The target is the 3-isopropylmalate dehydratase small subunit from Bacteria candidate phyla.

Target sequence: MVIRGKAWKFGDFISTDLIAAGRYAHLRDNLPEFVKHVLEDADKDFAAAALKGDQTYIVVGGRNFGQGSSREHAARLIKLAGVPVVLAKSFARIFYRNCFNIGMPALTVDTDQIAHGDEVEIDLKHGVVRNRTRQKELATGRIPPVMLTILEEGGVVDYIKKHGDLIFDEARTR

Starting minibinder sequence: MTIRERAKALYKAVSAEFKEHKKEMKAQGKPTHQQELEKDAYKDVLDTLAKLIEEEKAKEEAAQ

Folding the sequences together gives this model.
């Protein structure tokens, strides 16, 4: 699967408080309203631009993206804003897990090579990020086949719901 | 297949792939940050499936 979008560049240490500000905690059970404020404290313009729906944005961060408390809805709000992939130099472990569980890829890559507004292409199968604007190809890890299938189906719960009697065809069980 | 049976089948497939991933990490020496994140994701998927299997078992027993 190949994913394309325009980079929205953030800095280092984008915490869960910056992604999903505590002042909006009353909206945690109303994500369609909460998403209007996603990443608001990191960049006030992001949510409105992403929710306009005429441009796919890739969230691009620096070190330790998603640090702080284990706010499961932080990853979900980013996905709900229409973001198909998060790229960063590194991720907080709980945030990475939460991204996987909702089927939103989080990939480590040298994001110093990606500027705000760059057109990027993410090839999950081959573990490559192509910066089309700067004509650069950046390596990331290749996701193994079973985990990639789960991720592409939206995480393990969604996978189980979608795959009735056809889970794990002959290619997996040989 | 029941939800429990699907979860067991997926658990088996994920476990087998995780075993290979752990071999790759060991062969490489010091794993990368991405490999550690992937290890965490494998563990979490397996834990989620184990809980789902137990929950479905309890539902099946309660329906008897």
């Amino acid at each position: 699967m190949v994913i394309r979008g325009k980079a929205w560049k953030f800095g280092d240490f984008i915490s869960t408080d910056l992604i999903a500000a505590g002042r909006y905690a009353h909206l945690r059970d109303n994500l369609p309203e909460f998403v209007k404020h996603v990443l608001e404290d990191a960049d006030k313009d992001f949510a409105a631009a992403a929710l306009k729906g005429d441009q796919t944005y890739i969230v691009v961060g620096g070190r330790n993206f998603g640090q702080g408390s284990s706010r499961e809805h932080a990853a979900r709000l980013i996905k709900l804003a229409g973001v198909p992939v998060v790229l960063a130099k590194s991720f907080a472990r709980i945030f990475y897990r939460n991204c996987f569980n909702i089927g939103m890829p989080a990939l480590t890559v040298d994001t110093d090579q990606i500027a705000h507004g760059d057109e990027v292409e993410i090839d999950l199968k081959h573990g490559v990020v192509r910066n089309r604007t700067r004509q650069k190809e950046l390596a990331t890890g290749r996701i193994p086949p079973v985990m990639l299938t789960i991720l592409e189906e939206g995480g393990v719960v969604d996978y189980i719901k979608k795959h009735g009697d056809l889970i794990f065809d002959e290619a997996r069980t040989r | 297949m029941t939800i429990r049976e699907r979860a067991k089948a997926l658990y088996k497939a994920v476990s087998a792939e995780f075993k290979e991933h752990k071999k790759e990490m060991k062969a490489q020496g010091k794993p990368t940050h991405q490999q550690e994140l992937e290890k965490d994701a494998y563990k979490d998927v397996l834990d989620t499936l184990a809980k789902l299997i137990e929950e479905e078992k309890a539902k099946e027993e309660a329906a008897q």

All structures and binding effects here are computed rather than measured, so each is a prediction.

The first round puts tyrosine in place of Ala13, which rests against target Val146 from the binder's first helix. Incorporating it is predicted to reduce affinity, and the parent sequence stands. The ring reaches target Phe168, but binder Leu10 loses target Ile150 and binder Glu17 loses a hydrogen bond, suggesting that the added bulk displaces its neighbors.

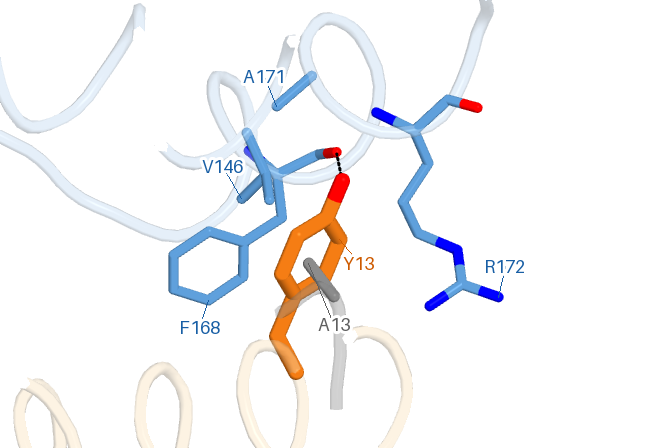
Tyrosine (orange) in place of Ala13 (gray), with target Val146 and Phe168 in blue. Dashes in these pictures mark polar contacts in a single prediction; the text goes by what most predictions agree on, which may be fewer bonds.

Next comes leucine in place of Glu17, a first-helix residue that touches target Pro144 and hydrogen-bonds to the backbone of target Val146 and Met147. Against the parent sequence, this swap likely loses heavily on binding. Leucine keeps the packing but cannot form those bonds. Backbone NH groups at the start of a helix, as here, probably favor a carboxylate partner.

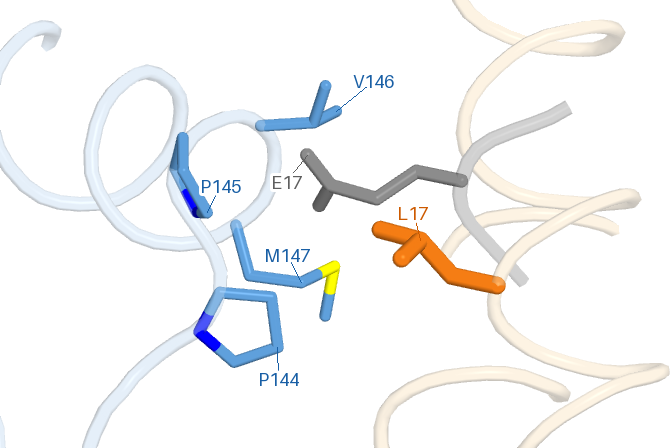
Leucine in place of Glu17, with target Pro144, Val146 and Met147.

Phenylalanine in place of Leu10 enlarges a first-helix side chain nestled against target Ile150, Tyr159 and Ile160. For this variant, we'd expect weaker binding than the parent's. The ring adds target Val146, Val156 and Phe168, while binder Ala13 loses its contact with Val146. Phenylalanine may be too large to let the helix sit closely.

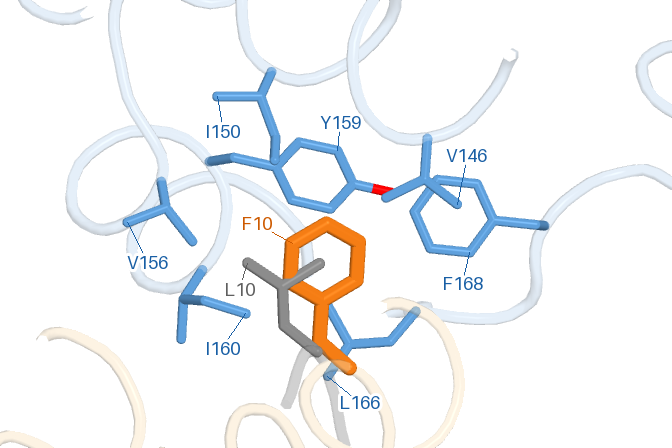
Phenylalanine in place of Leu10, with target Val146, Ile150, Tyr159 and Ile160.

On the binder's second helix, glutamate in place of Leu49 changes a residue lying against target Val156 and Ile160. The swap is a large predicted loss for binding. No reliable bound arrangement emerges, plausibly because burying a charge against these nonpolar side chains is costly.

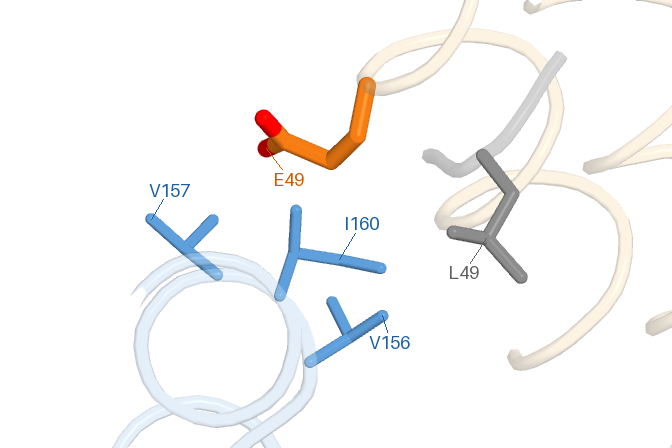
Glutamate in place of Leu49, overlaid on the parent's pose, with target Val156 and Ile160.

Tyrosine in place of Met1 alters the binder's N-terminus, which only grazes target Asp165. The computed call is better binding, and the swap enters the parent sequence. Tyr1 lies against target Asp165 and Leu166, where a broad, rigid ring may settle more readily than flexible methionine.

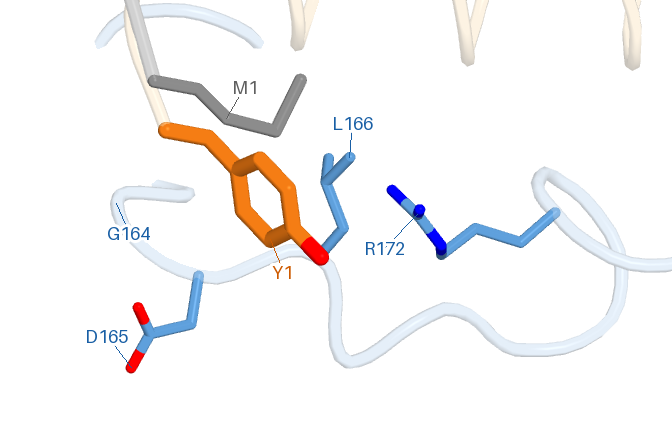
Tyrosine in place of Met1, with target Asp165 and Leu166.

The next round tries valine in place of Ala13, the binder residue beside target Val146. Incorporating it is expected to leave affinity about the same, so alanine stays. Valine touches the same residue and finds no new partner, so its extra carbons apparently add little.

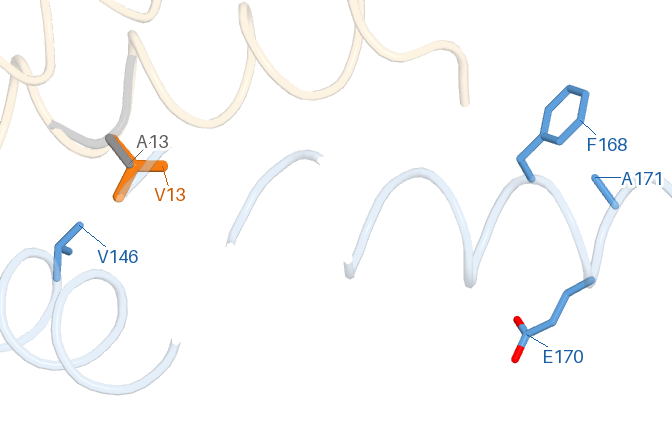
Valine in place of Ala13, with target Val146 and Phe168.

Arginine in place of Ala7 lengthens a first-helix residue that just brushes target Ile160. Against the parent sequence, it likely loses by a wide margin. Arginine forms a salt bridge with target Asp165, but binder Arg6, Leu10 and Ala13 lose contact with target His163, Ile150 and Val146, respectively. Binder Lys39 also approaches the like-charged target Arg93. These shifts seem to cost more than the bridge repays.

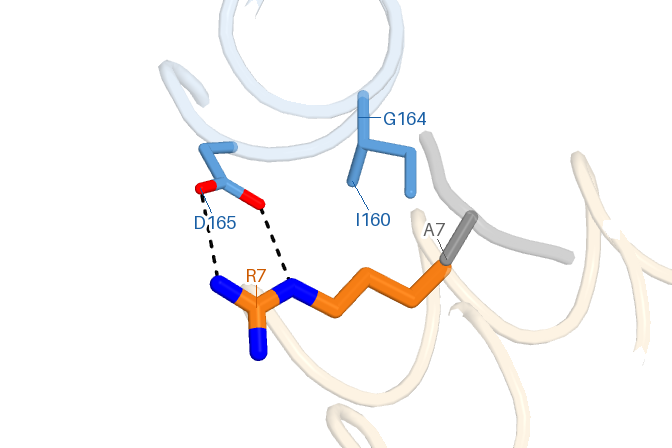
Arginine in place of Ala7, with target Ile160 and Asp165.

Arginine in place of Leu10 brings a charge to the binder's contact with target Ile150, Tyr159 and Ile160. We'd expect this variant to bind far more weakly than the parent. It cannot be placed on the target with confidence, consistent with a hydrophobic patch that accommodates charge poorly.

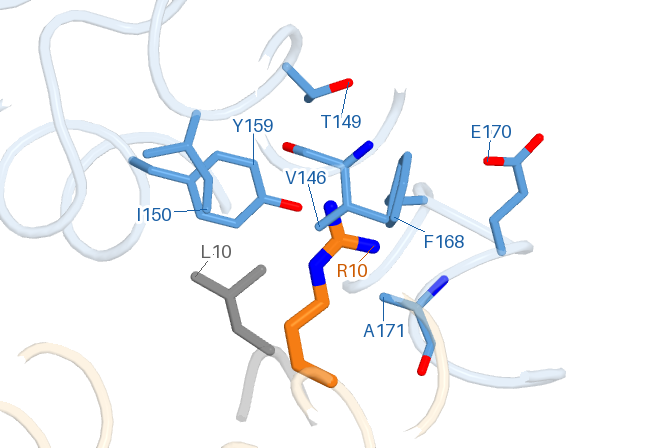
Arginine in place of Leu10, overlaid on the parent's pose, with target Ile150 and Tyr159.

Glutamate in place of Ala13 revisits the binder's contact with target Val146. The swap is modeled as roughly binding-neutral and is not kept. Glutamate still touches Val146, and its charged tip can presumably remain in water.

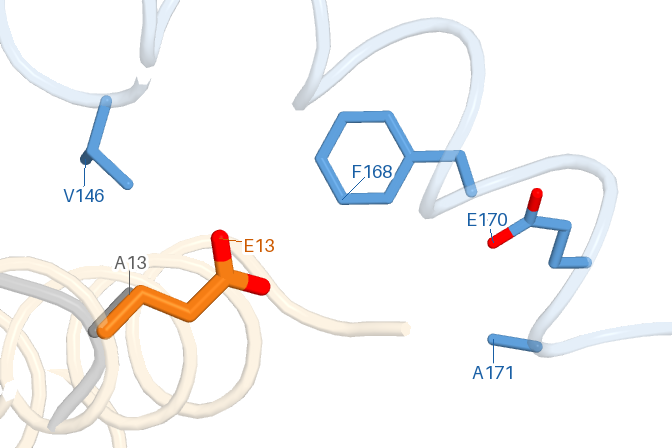
Glutamate in place of Ala13, with target Val146 and Phe168.

Lysine in place of Glu17 reverses the charge of the binder residue bonded to the backbone of target Val146 and Met147. Incorporating it is predicted to reduce affinity sharply. Lysine finds no stable contact, and binder Arg6 and Ala13 let go of target His163 and Val146. Its ammonium group cannot accept hydrogen bonds, which probably accounts for much of the loss.

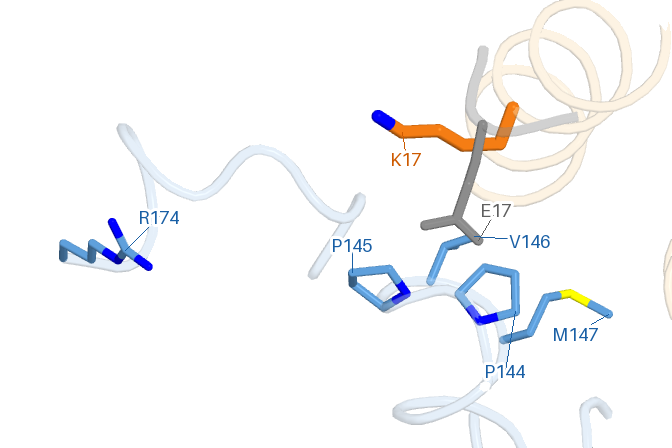
Lysine in place of Glu17, with target Pro144, Val146 and Met147.

Aspartate in place of Glu17 retains the negative charge facing that same stretch of target backbone. Against the parent sequence, it likely loses heavily. Aspartate touches target Val146 but makes none of the backbone bonds, and binder Arg6 and Ala13 again lose those contacts. Charge alone appears insufficient when the side chain is a methylene shorter.

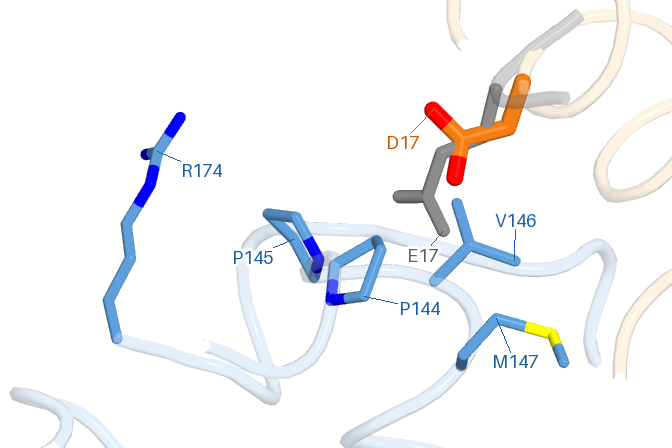
Aspartate in place of Glu17, with target Pro144, Val146 and Met147.

On the second helix, phenylalanine goes in place of Gln34, which hydrogen-bonds to target Tyr96 and Thr108. For this variant, we'd expect stronger binding, and it becomes the parent sequence. The ring lies against target Tyr96, Leu107, Thr108, Gly141 and Arg142, while binder Glu38 picks up a hydrogen bond to Tyr96. The broader packing probably outweighs the polar bonds given up.

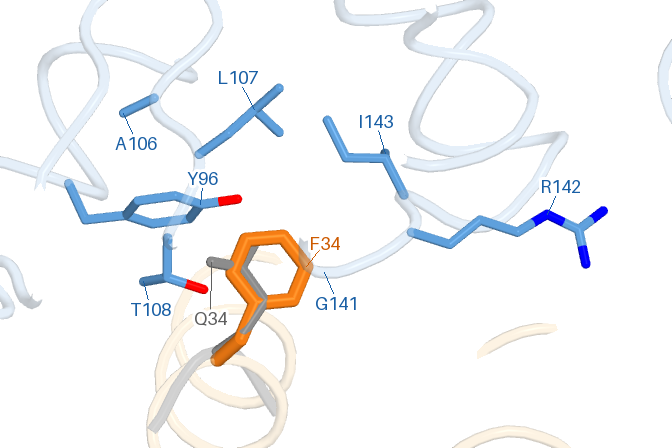
Phenylalanine in place of Gln34, with target Tyr96, Leu107, Thr108, Gly141 and Arg142.

One turn along, methionine in place of Glu38 changes the binder residue now bonded to target Tyr96. The swap is a predicted gain for binding and is carried forward. Methionine reaches target Ile143, Pro144 and Met147, and binder Ala41 meets target Phe100, although binder Phe34 leaves target Tyr96 and Thr108. A flexible nonpolar chain seems to suit this hydrophobic surface better than a carboxylate.

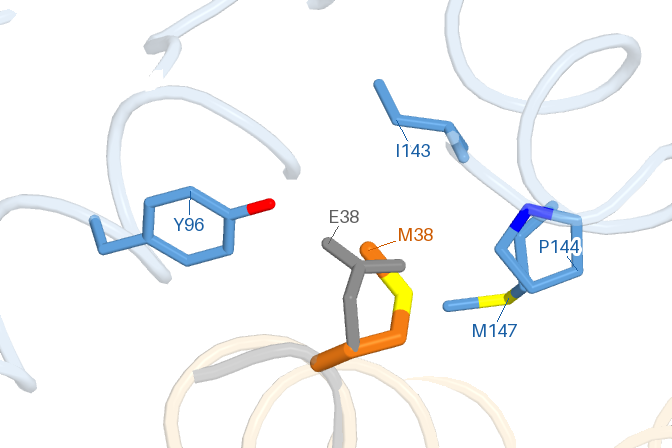
Methionine in place of Glu38, with target Tyr96, Ile143, Pro144 and Met147.

Glutamine in place of Glu17 neutralizes a binder residue that now touches target Pro144, Pro145 and Val146 while keeping its backbone bonds. The computed call is worse binding. Glutamine holds the bond to target Val146 but not that to Met147. Its amide has the reach but is probably a poorer acceptor than the carboxylate.

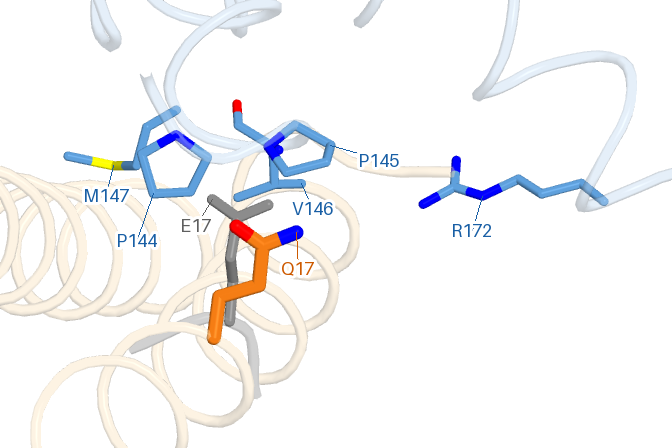
Glutamine in place of Glu17, with target Pro144, Pro145, Val146 and Met147.

Asparagine goes in place of Glu36, a second-helix residue salt-bridged to target Arg93. Incorporating it is not expected to alter affinity appreciably, and the parent is unchanged. Asparagine hardly reaches Arg93. The bridge may be dispensable because binder Asp40 pairs with the same arginine.

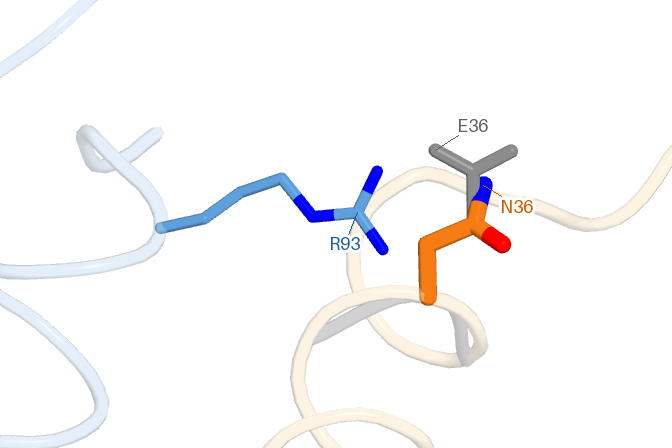
Asparagine in place of Glu36, with target Arg93.

Isoleucine in place of Leu10 moves the branch point of the binder side chain that meets target Ile150, Tyr159 and Ile160. Against the parent sequence, it likely binds far more weakly. Isoleucine touches target Val146 and Leu166 instead. This departure from the original patch suggests that shape matters here as well as hydrophobicity.

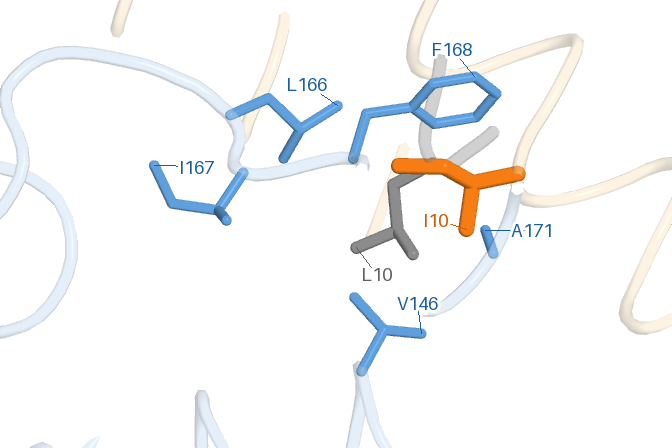
Isoleucine in place of Leu10, with the parent overlaid on the variant's pose beside target Val146 and Leu166.

Tyrosine in place of Glu17 sets a ring where the binder hydrogen-bonds to target Val146 and Met147. For this variant, we'd expect weaker binding than the parent's. Tyrosine only rests against Val146, so the missing backbone bonds are again the probable cause. The contacts do not explain why the penalty is milder than with leucine or aspartate.

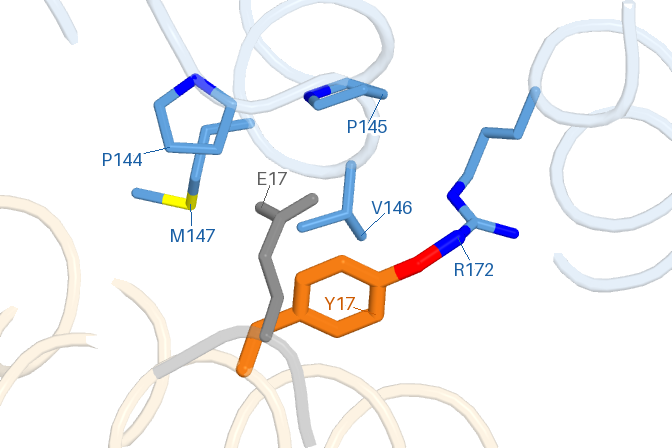
Tyrosine in place of Glu17, with target Pro144, Pro145, Val146 and Met147.

The best design carries tyrosine in place of Met1, phenylalanine in place of Gln34 and methionine in place of Glu38. It is predicted to bind far better than the starting design, with a confidently modeled interface.

Final sequence: YTIRERAKALYKAVSAEFKEHKKEMKAQGKPTHFQELMKDAYKDVLDTLAKLIEEEKAKEEAAQ

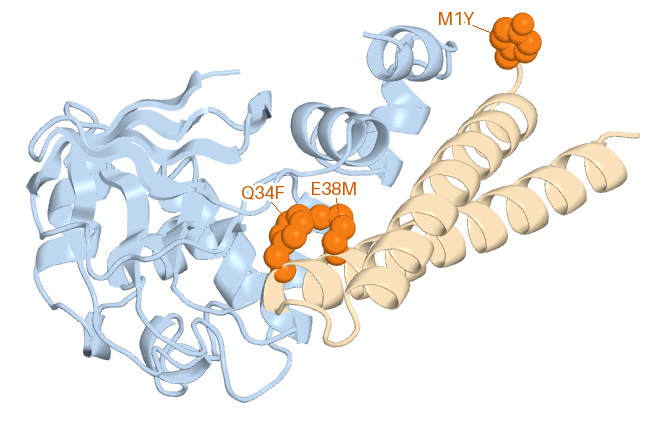
The final complex, with the target in pale blue, the binder in pale orange and its swapped side chains as orange spheres.

The predictions favor a binder that combines fitted hydrophobic packing with a precise polar anchor. On the first helix, that means glutamate at position 17, reaching the backbone of target Val146 and Met147, and leucine at position 10, against target Ile150, Tyr159 and Ile160. Binder position 13 tolerates alanine, valine or glutamate. Tyrosine is favored at position 1, though it is not among the final model's main contacts.

On the second helix, the predictions favor an aromatic ring at position 34 and methionine at 38, along the target loop from Gly141 to Pro144, and leucine at 49 against target Val156 and Ile160. Binder Leu37 and Val45 add nonpolar packing, and Asp40 and Asp44 pair with target Arg93 and Asn101, but these positions are untested. The swaps to avoid are charges at binder positions 10 and 49, arginine at 7, a bulky ring at 13, and even conservative replacements of Leu10 or Glu17.